Shaping a nanobody against a bacterial cupin

The surface this nanobody covers is a patch of strands and loops on a bacterial cupin type-2 domain-containing protein. It combines exposed strand backbone, nonpolar side chains and scattered charges.

Target sequence: MSDTDVIFRKAGGEFMPTTWGELNWKITGDGTPGAEMTFGTCRINPGERNQLHSHPDCEEILYVVSGDCEHKLGDALYRLEAGDAIRIPRNVRHWARALGTEPLFALIMFSSGARTAVNHEGEGAA

Starting nanobody sequence: QVQLQESGGGLVQPGGSLRLSCAASGTTANSYKMGWYRQAPGKERELVASISRLGFTLYAESVEGRFTISRDNVKNTLYLQMNSLKPEDTAMYYCRDSETGSWGQGTQVTVSS

Numbering runs sequentially along each chain, not by an antibody scheme. All structures and outcomes here come from prediction, so effects on binding are at best informed guesses that have not been measured.

In the starting design, CDR2 makes most of the contacts. Binder R53 and L54 meet target E14, binder F56 lies against target W25, T28, T38 and R115, and the backbone of binder residues 57 to 61 pairs with the target between R115 and N119. Each variant is built on the reference, the best design so far, and compared with it. Mutations always refer to the nanobody.

L58V ranks worse than the starting design. Binder L58 rests against target A117 and N119, whereas with valine the complex cannot be placed reliably. The shorter side chain may fail to cover this strand, but without a dependable structure that is conjecture.

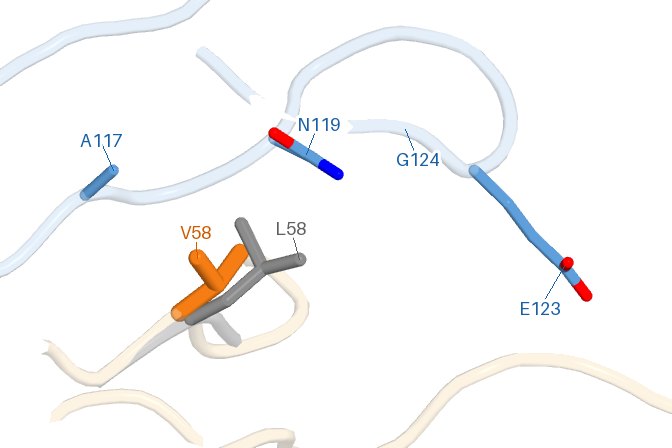
L58V beside target A117, N119, E123 and G124, with the old side chain gray, the new one orange and target residues blue. Only one of the repeated predictions is pictured each time, with dashes for its possible hydrogen bonds; the text goes by what most predictions agree on, which may be fewer bonds.

L54F ranks about level with the reference. Phenylalanine touches the same target residues as leucine, E14 and W25, and binder L58 picks up target V118. Extra nonpolar bulk seems to offer little beside a glutamate, and the starting design remains the reference.

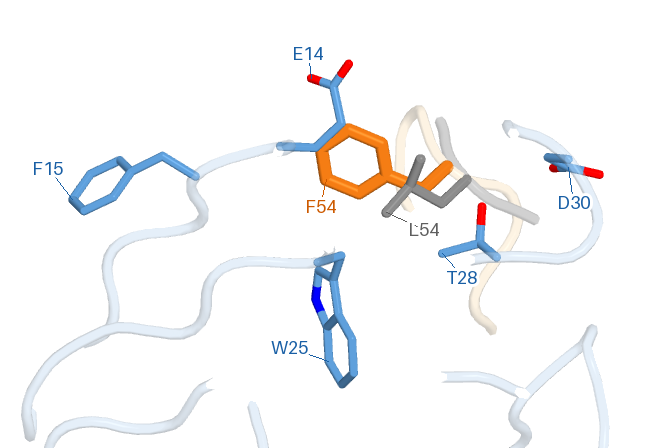
L54F with target E14, F15, W25, T28 and D30.

F56L+L58M ranks far better and becomes the reference. Leucine at 56 keeps the phenylalanine's partners, target W25, T28, T38 and R115, and adds A114. Methionine at 58 still covers target A117 and N119 and now reaches G124 and A125. Elsewhere, binder Y32 settles against target M16 and P17, binder L54 trades target W25 for T28, and binder T57 loses its backbone pairing with target R115. More flexible side chains may let the loop seat differently, though this variant alone cannot divide the credit.

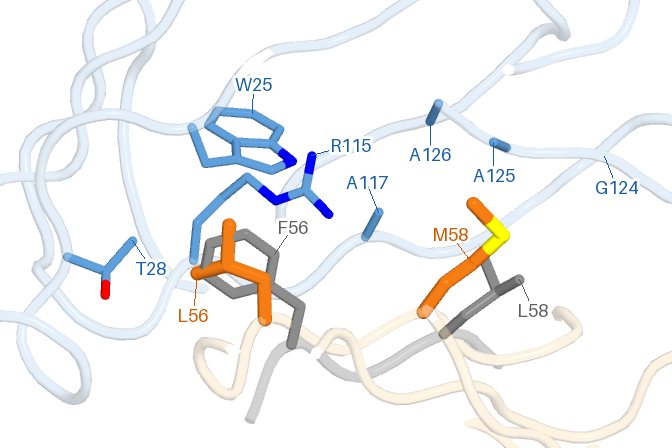
F56L+L58M with target W25, T28, R115, A117, G124 and A125.

L54H ranks better, and the reference now carries it too. Histidine keeps the leucine's contacts with target E14 and T28, adds G31, and forms a hydrogen bond to E14. Neither leucine nor phenylalanine has a side chain able to do that, which suggests that polarity matters more than size here.

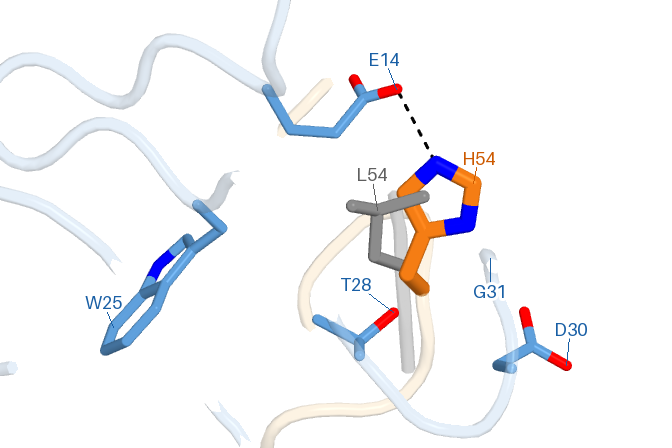
L54H with target E14, W25, T28, D30 and G31.

With K33H, the design ranks far worse. In this reference, the CDR1 lysine has no consistent partner on the target. Histidine only grazes target M16, while binder R53 loses its packing against target E14. A rigid ring may disturb the neighboring CDR2, but such small contact changes hardly account for the drop.

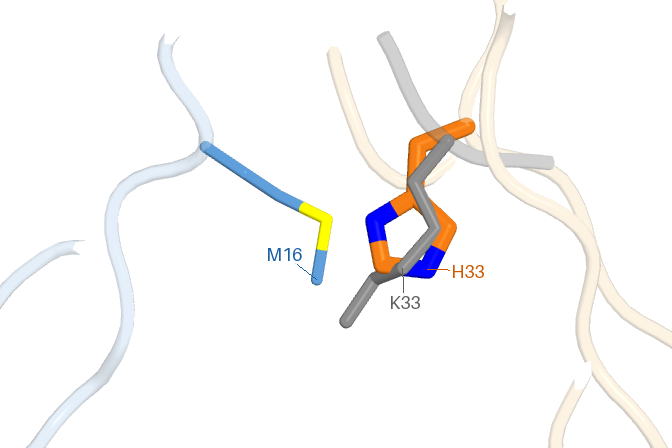
K33H near target M16.

L56F, which restores the original residue, ranks far worse. Phenylalanine meets the same target residues as leucine, W25, T28, T38, A114 and R115, and binder H54 slips away from target G31. The ring probably fits this site less well despite having the same neighbors. Because it is reversed alone here, F56L looks like an important part of the earlier gain.

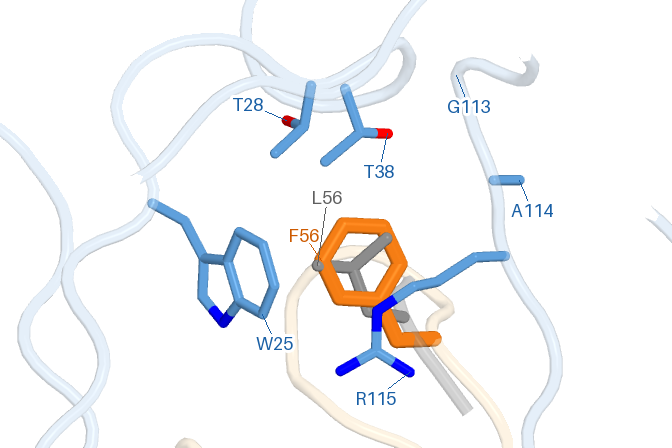
L56F among target W25, T28, T38, G113, A114 and R115.

S52M also ranks far worse. The serine just brushes target M16, while methionine presses against both M16 and W25. More contact is not always useful: the longer side chain may take up room that CDR2 needs to settle.

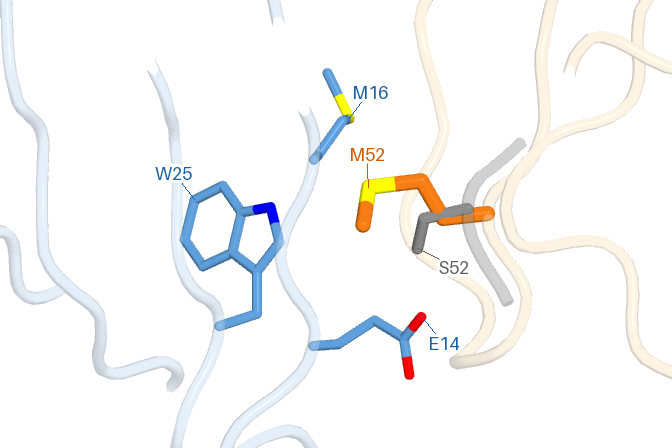
S52M with target E14, M16 and W25.

The pair Y32F+L56V ranks far worse. In the reference, binder Y32 lies on target M16 and P17, and binder L56 fills the site by target W25. The variant yields no trustworthy arrangement of the complex. Losing the tyrosine hydroxyl, shortening residue 56, or both could be responsible.

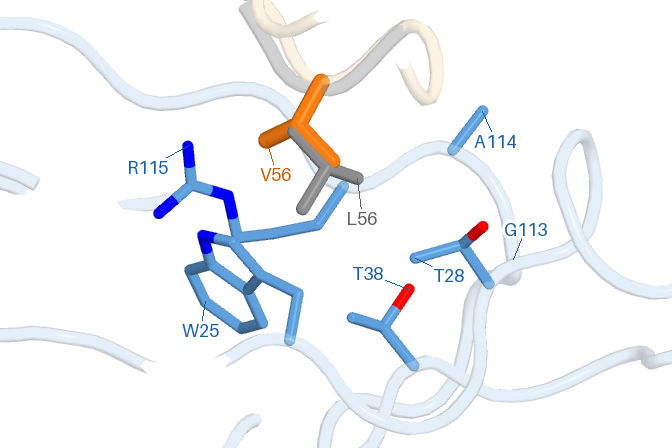
L56V laid onto the earlier design's pose, with target W25, T28, T38, A114 and R115.

L56I ranks worse. Isoleucine retains target W25, T28 and R115 but gives up T38 and A114. Binder R53 also loses its packing with target E14, and binder H54 with target T28. Leucine and isoleucine are isomers, so shape is the likely cause: branching next to the backbone, as valine also does, seems to limit reach into the site.

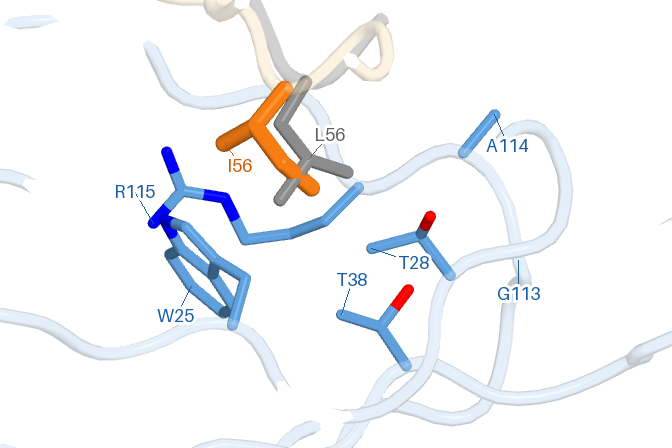
L56I among target W25, T28, T38, A114 and R115.

Y32W leaves the design ranking worse. Tryptophan lies against target M16 and P17 just as tyrosine does, so the contacts do not explain the difference. The larger ring finds no new partner, and Y32 stays.

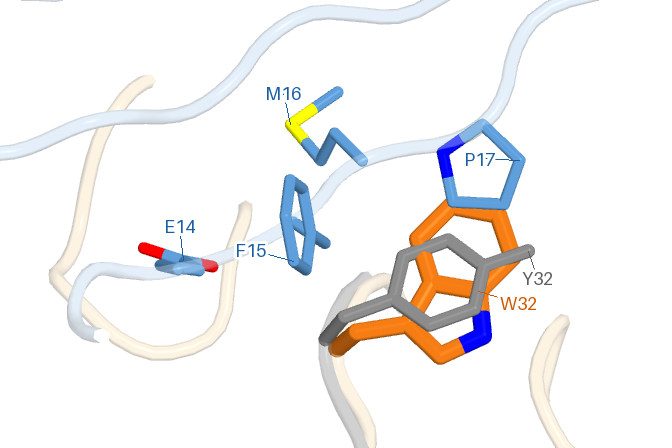
Y32W with target E14, F15, M16 and P17.

S52A ranks worse as well. Alanine, like serine, only skims target M16, but binder L56 loses target T38. Since both shrinking and enlarging residue 52 are unfavorable, the serine hydroxyl may help hold the shape of CDR2.

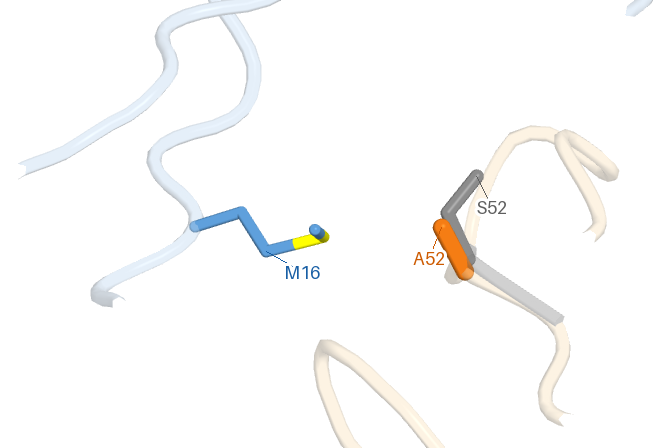
S52A near target M16.

G55R ranks better and joins F56L, L58M and L54H in the reference. The glycine, whose backbone bonds to target D30 in the starting design, has no persistent contact by this stage. Arginine lies along D30 and forms a salt bridge with it. Pairing a positive side chain with this loop aspartate plausibly explains the improvement.

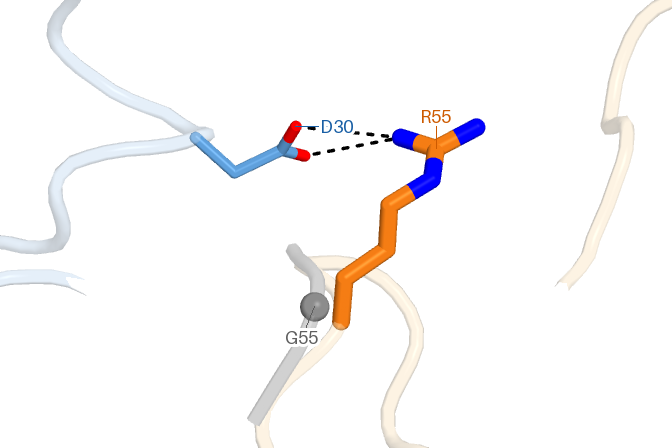
G55R beside target D30.

Y59I+E99Q ranks about the same as this reference and is not kept. Isoleucine preserves the tyrosine's backbone hydrogen bonds to target A117 and N119, while its side chain meets V118 instead of T116. Residue 99, in CDR3, stays clear of the target in either form. Binder L56 loses target R115 with no evident net cost.

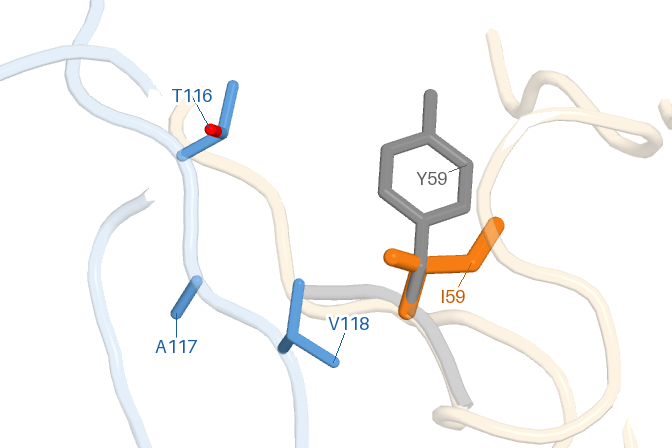
Y59I with target T116, A117 and V118.

Y32R+Y59H ranks far worse. Arginine abandons the tyrosine's place on target M16 and P17 and only glances off E14 and F15. Histidine keeps the backbone bonds to target A117 and N119 but loses T116, and binder L56 loses target R115. Those last two losses also occur in Y59I+E99Q without harm, so suspicion falls on residue 32. However, histidine also lacks isoleucine's contact with target V118, and neither mutation can be blamed alone.

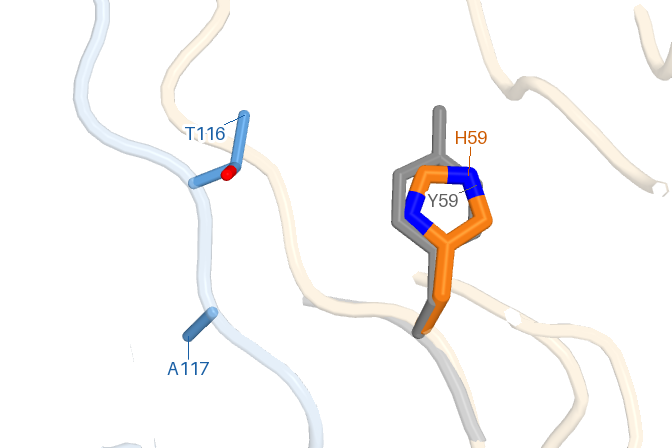
Y59H with target T116 and A117.

S98A+E99Q makes no real difference to the ranking. Neither CDR3 position holds on to the target before or after, which is consistent with their indifference to a lost hydroxyl and a lost charge. The reference is unchanged.

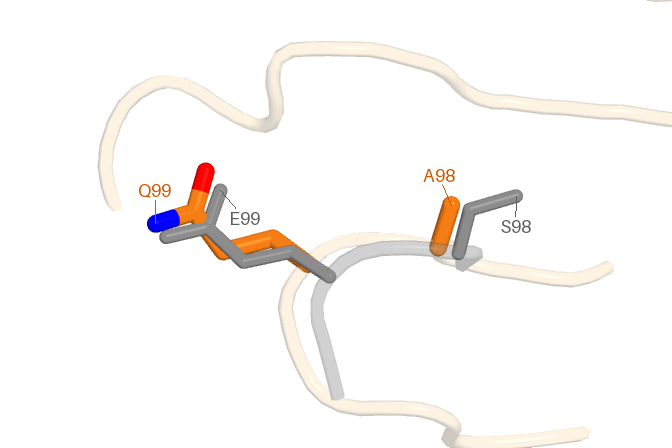
S98A+E99Q, with no target residue near enough to be drawn.

K33I ranks worse. In the current reference, the lysine lies against target M16, and isoleucine does likewise. Binder M58 gains target A125 and A126, while binder L56 loses target R115. The contacts give no clear cause, but isoleucine and histidine both lack lysine's long flexible chain and dependable positive charge, and either feature may matter.

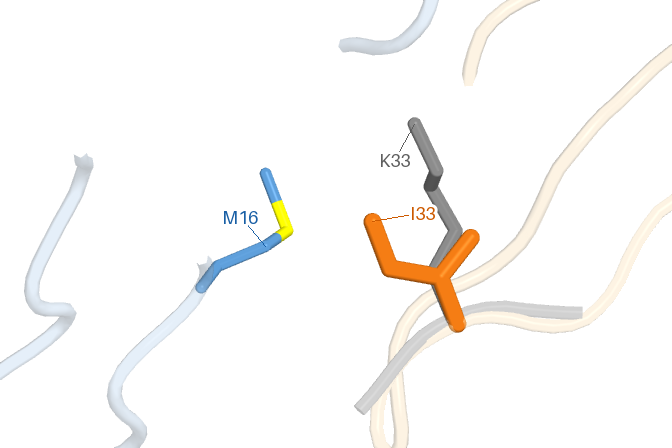
K33I beside target M16.

S52Y ranks far worse. Serine sits at the fringe of target E14 and M16, whereas tyrosine leans fully on M16. Binder L47 gains target E123 and binder M58 gains target G124 and A125, but binder T57 loses a backbone hydrogen bond to target R115. As with methionine, a bulky residue here probably shifts the loop out of its preferred position.

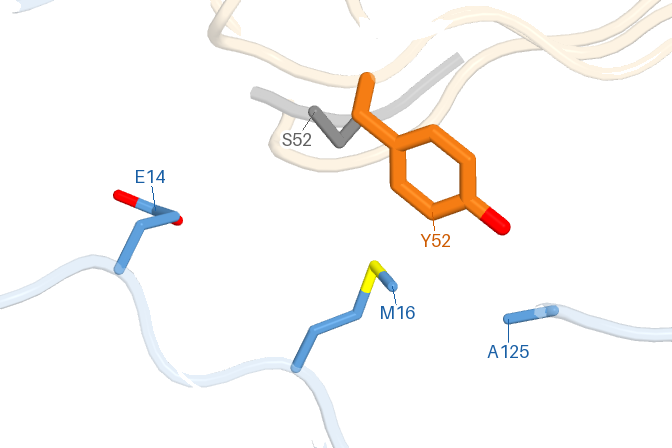
S52Y with target E14, M16 and A125.

Y59I on its own ranks roughly even with the reference and is not adopted. The side chain again exchanges target T116 for V118, and the backbone bonds to target A117 and N119 persist. This position appears to contribute through strand pairing, with some freedom in its side chain.

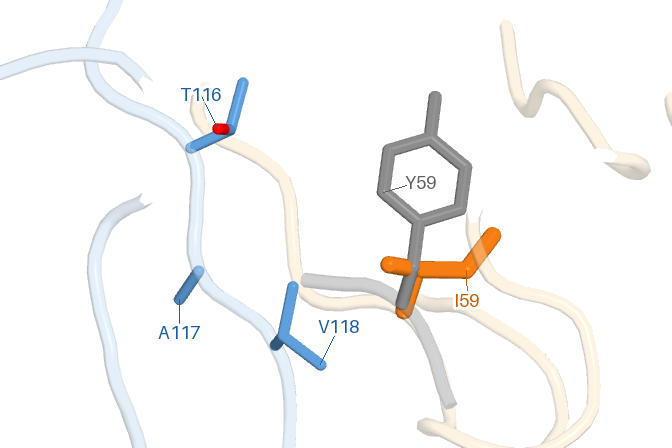
Y59I alone, with target T116, A117 and V118.

The best design overall carries L54H+G55R+F56L+L58M. It ranks far better than the start, and its interface is predicted with confidence.

Final nanobody sequence: QVQLQESGGGLVQPGGSLRLSCAASGTTANSYKMGWYRQAPGKERELVASISRHRLTMYAESVEGRFTISRDNVKNTLYLQMNSLKPEDTAMYYCRDSETGSWGQGTQVTVSS

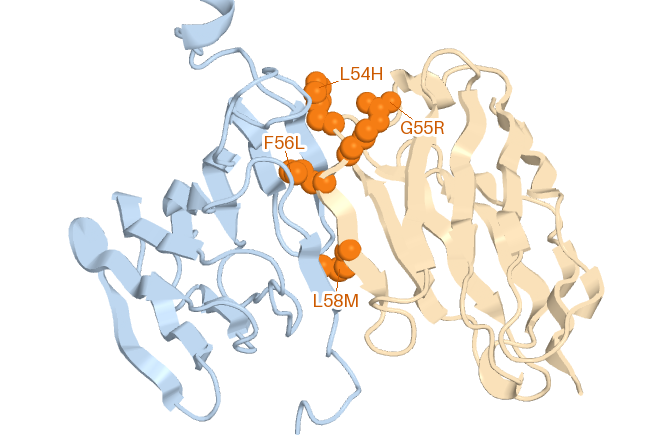
The whole final complex, with the target pale blue, the binder pale orange and side chains that differ from the start as orange spheres.

For this target, the predictions favor a binder that pairs its backbone with the strand around target A117 and N119, as binder T57, Y59 and E61 do. Binder E61 adds a salt bridge to target R93 and a hydrogen bond to target H120, though it is never varied. Binder position 59 accepts tyrosine or isoleucine. At 58, the favored design has methionine across target Q51, A117 and N119, although its separate contribution is untested.

The clearest side-chain preference is leucine at binder position 56, fitted among target W25, T28, T38, A114 and R115. Beside it, the target's acidic residues favor polar partners: histidine at 54 to hydrogen bond with target E14, and arginine at 55 to pair with target D30. Around target M16, the predictions favor keeping binder Y32, K33 and the small, polar S52.

The changes to avoid are phenylalanine or isoleucine at 56, valine at 58, bulk or loss of the hydroxyl at 52, histidine or isoleucine at 33, and tryptophan at 32. The CDR3 changes tried offer nothing. Across these variants, matching shape and charge does more for predicted binding than simply adding contacts.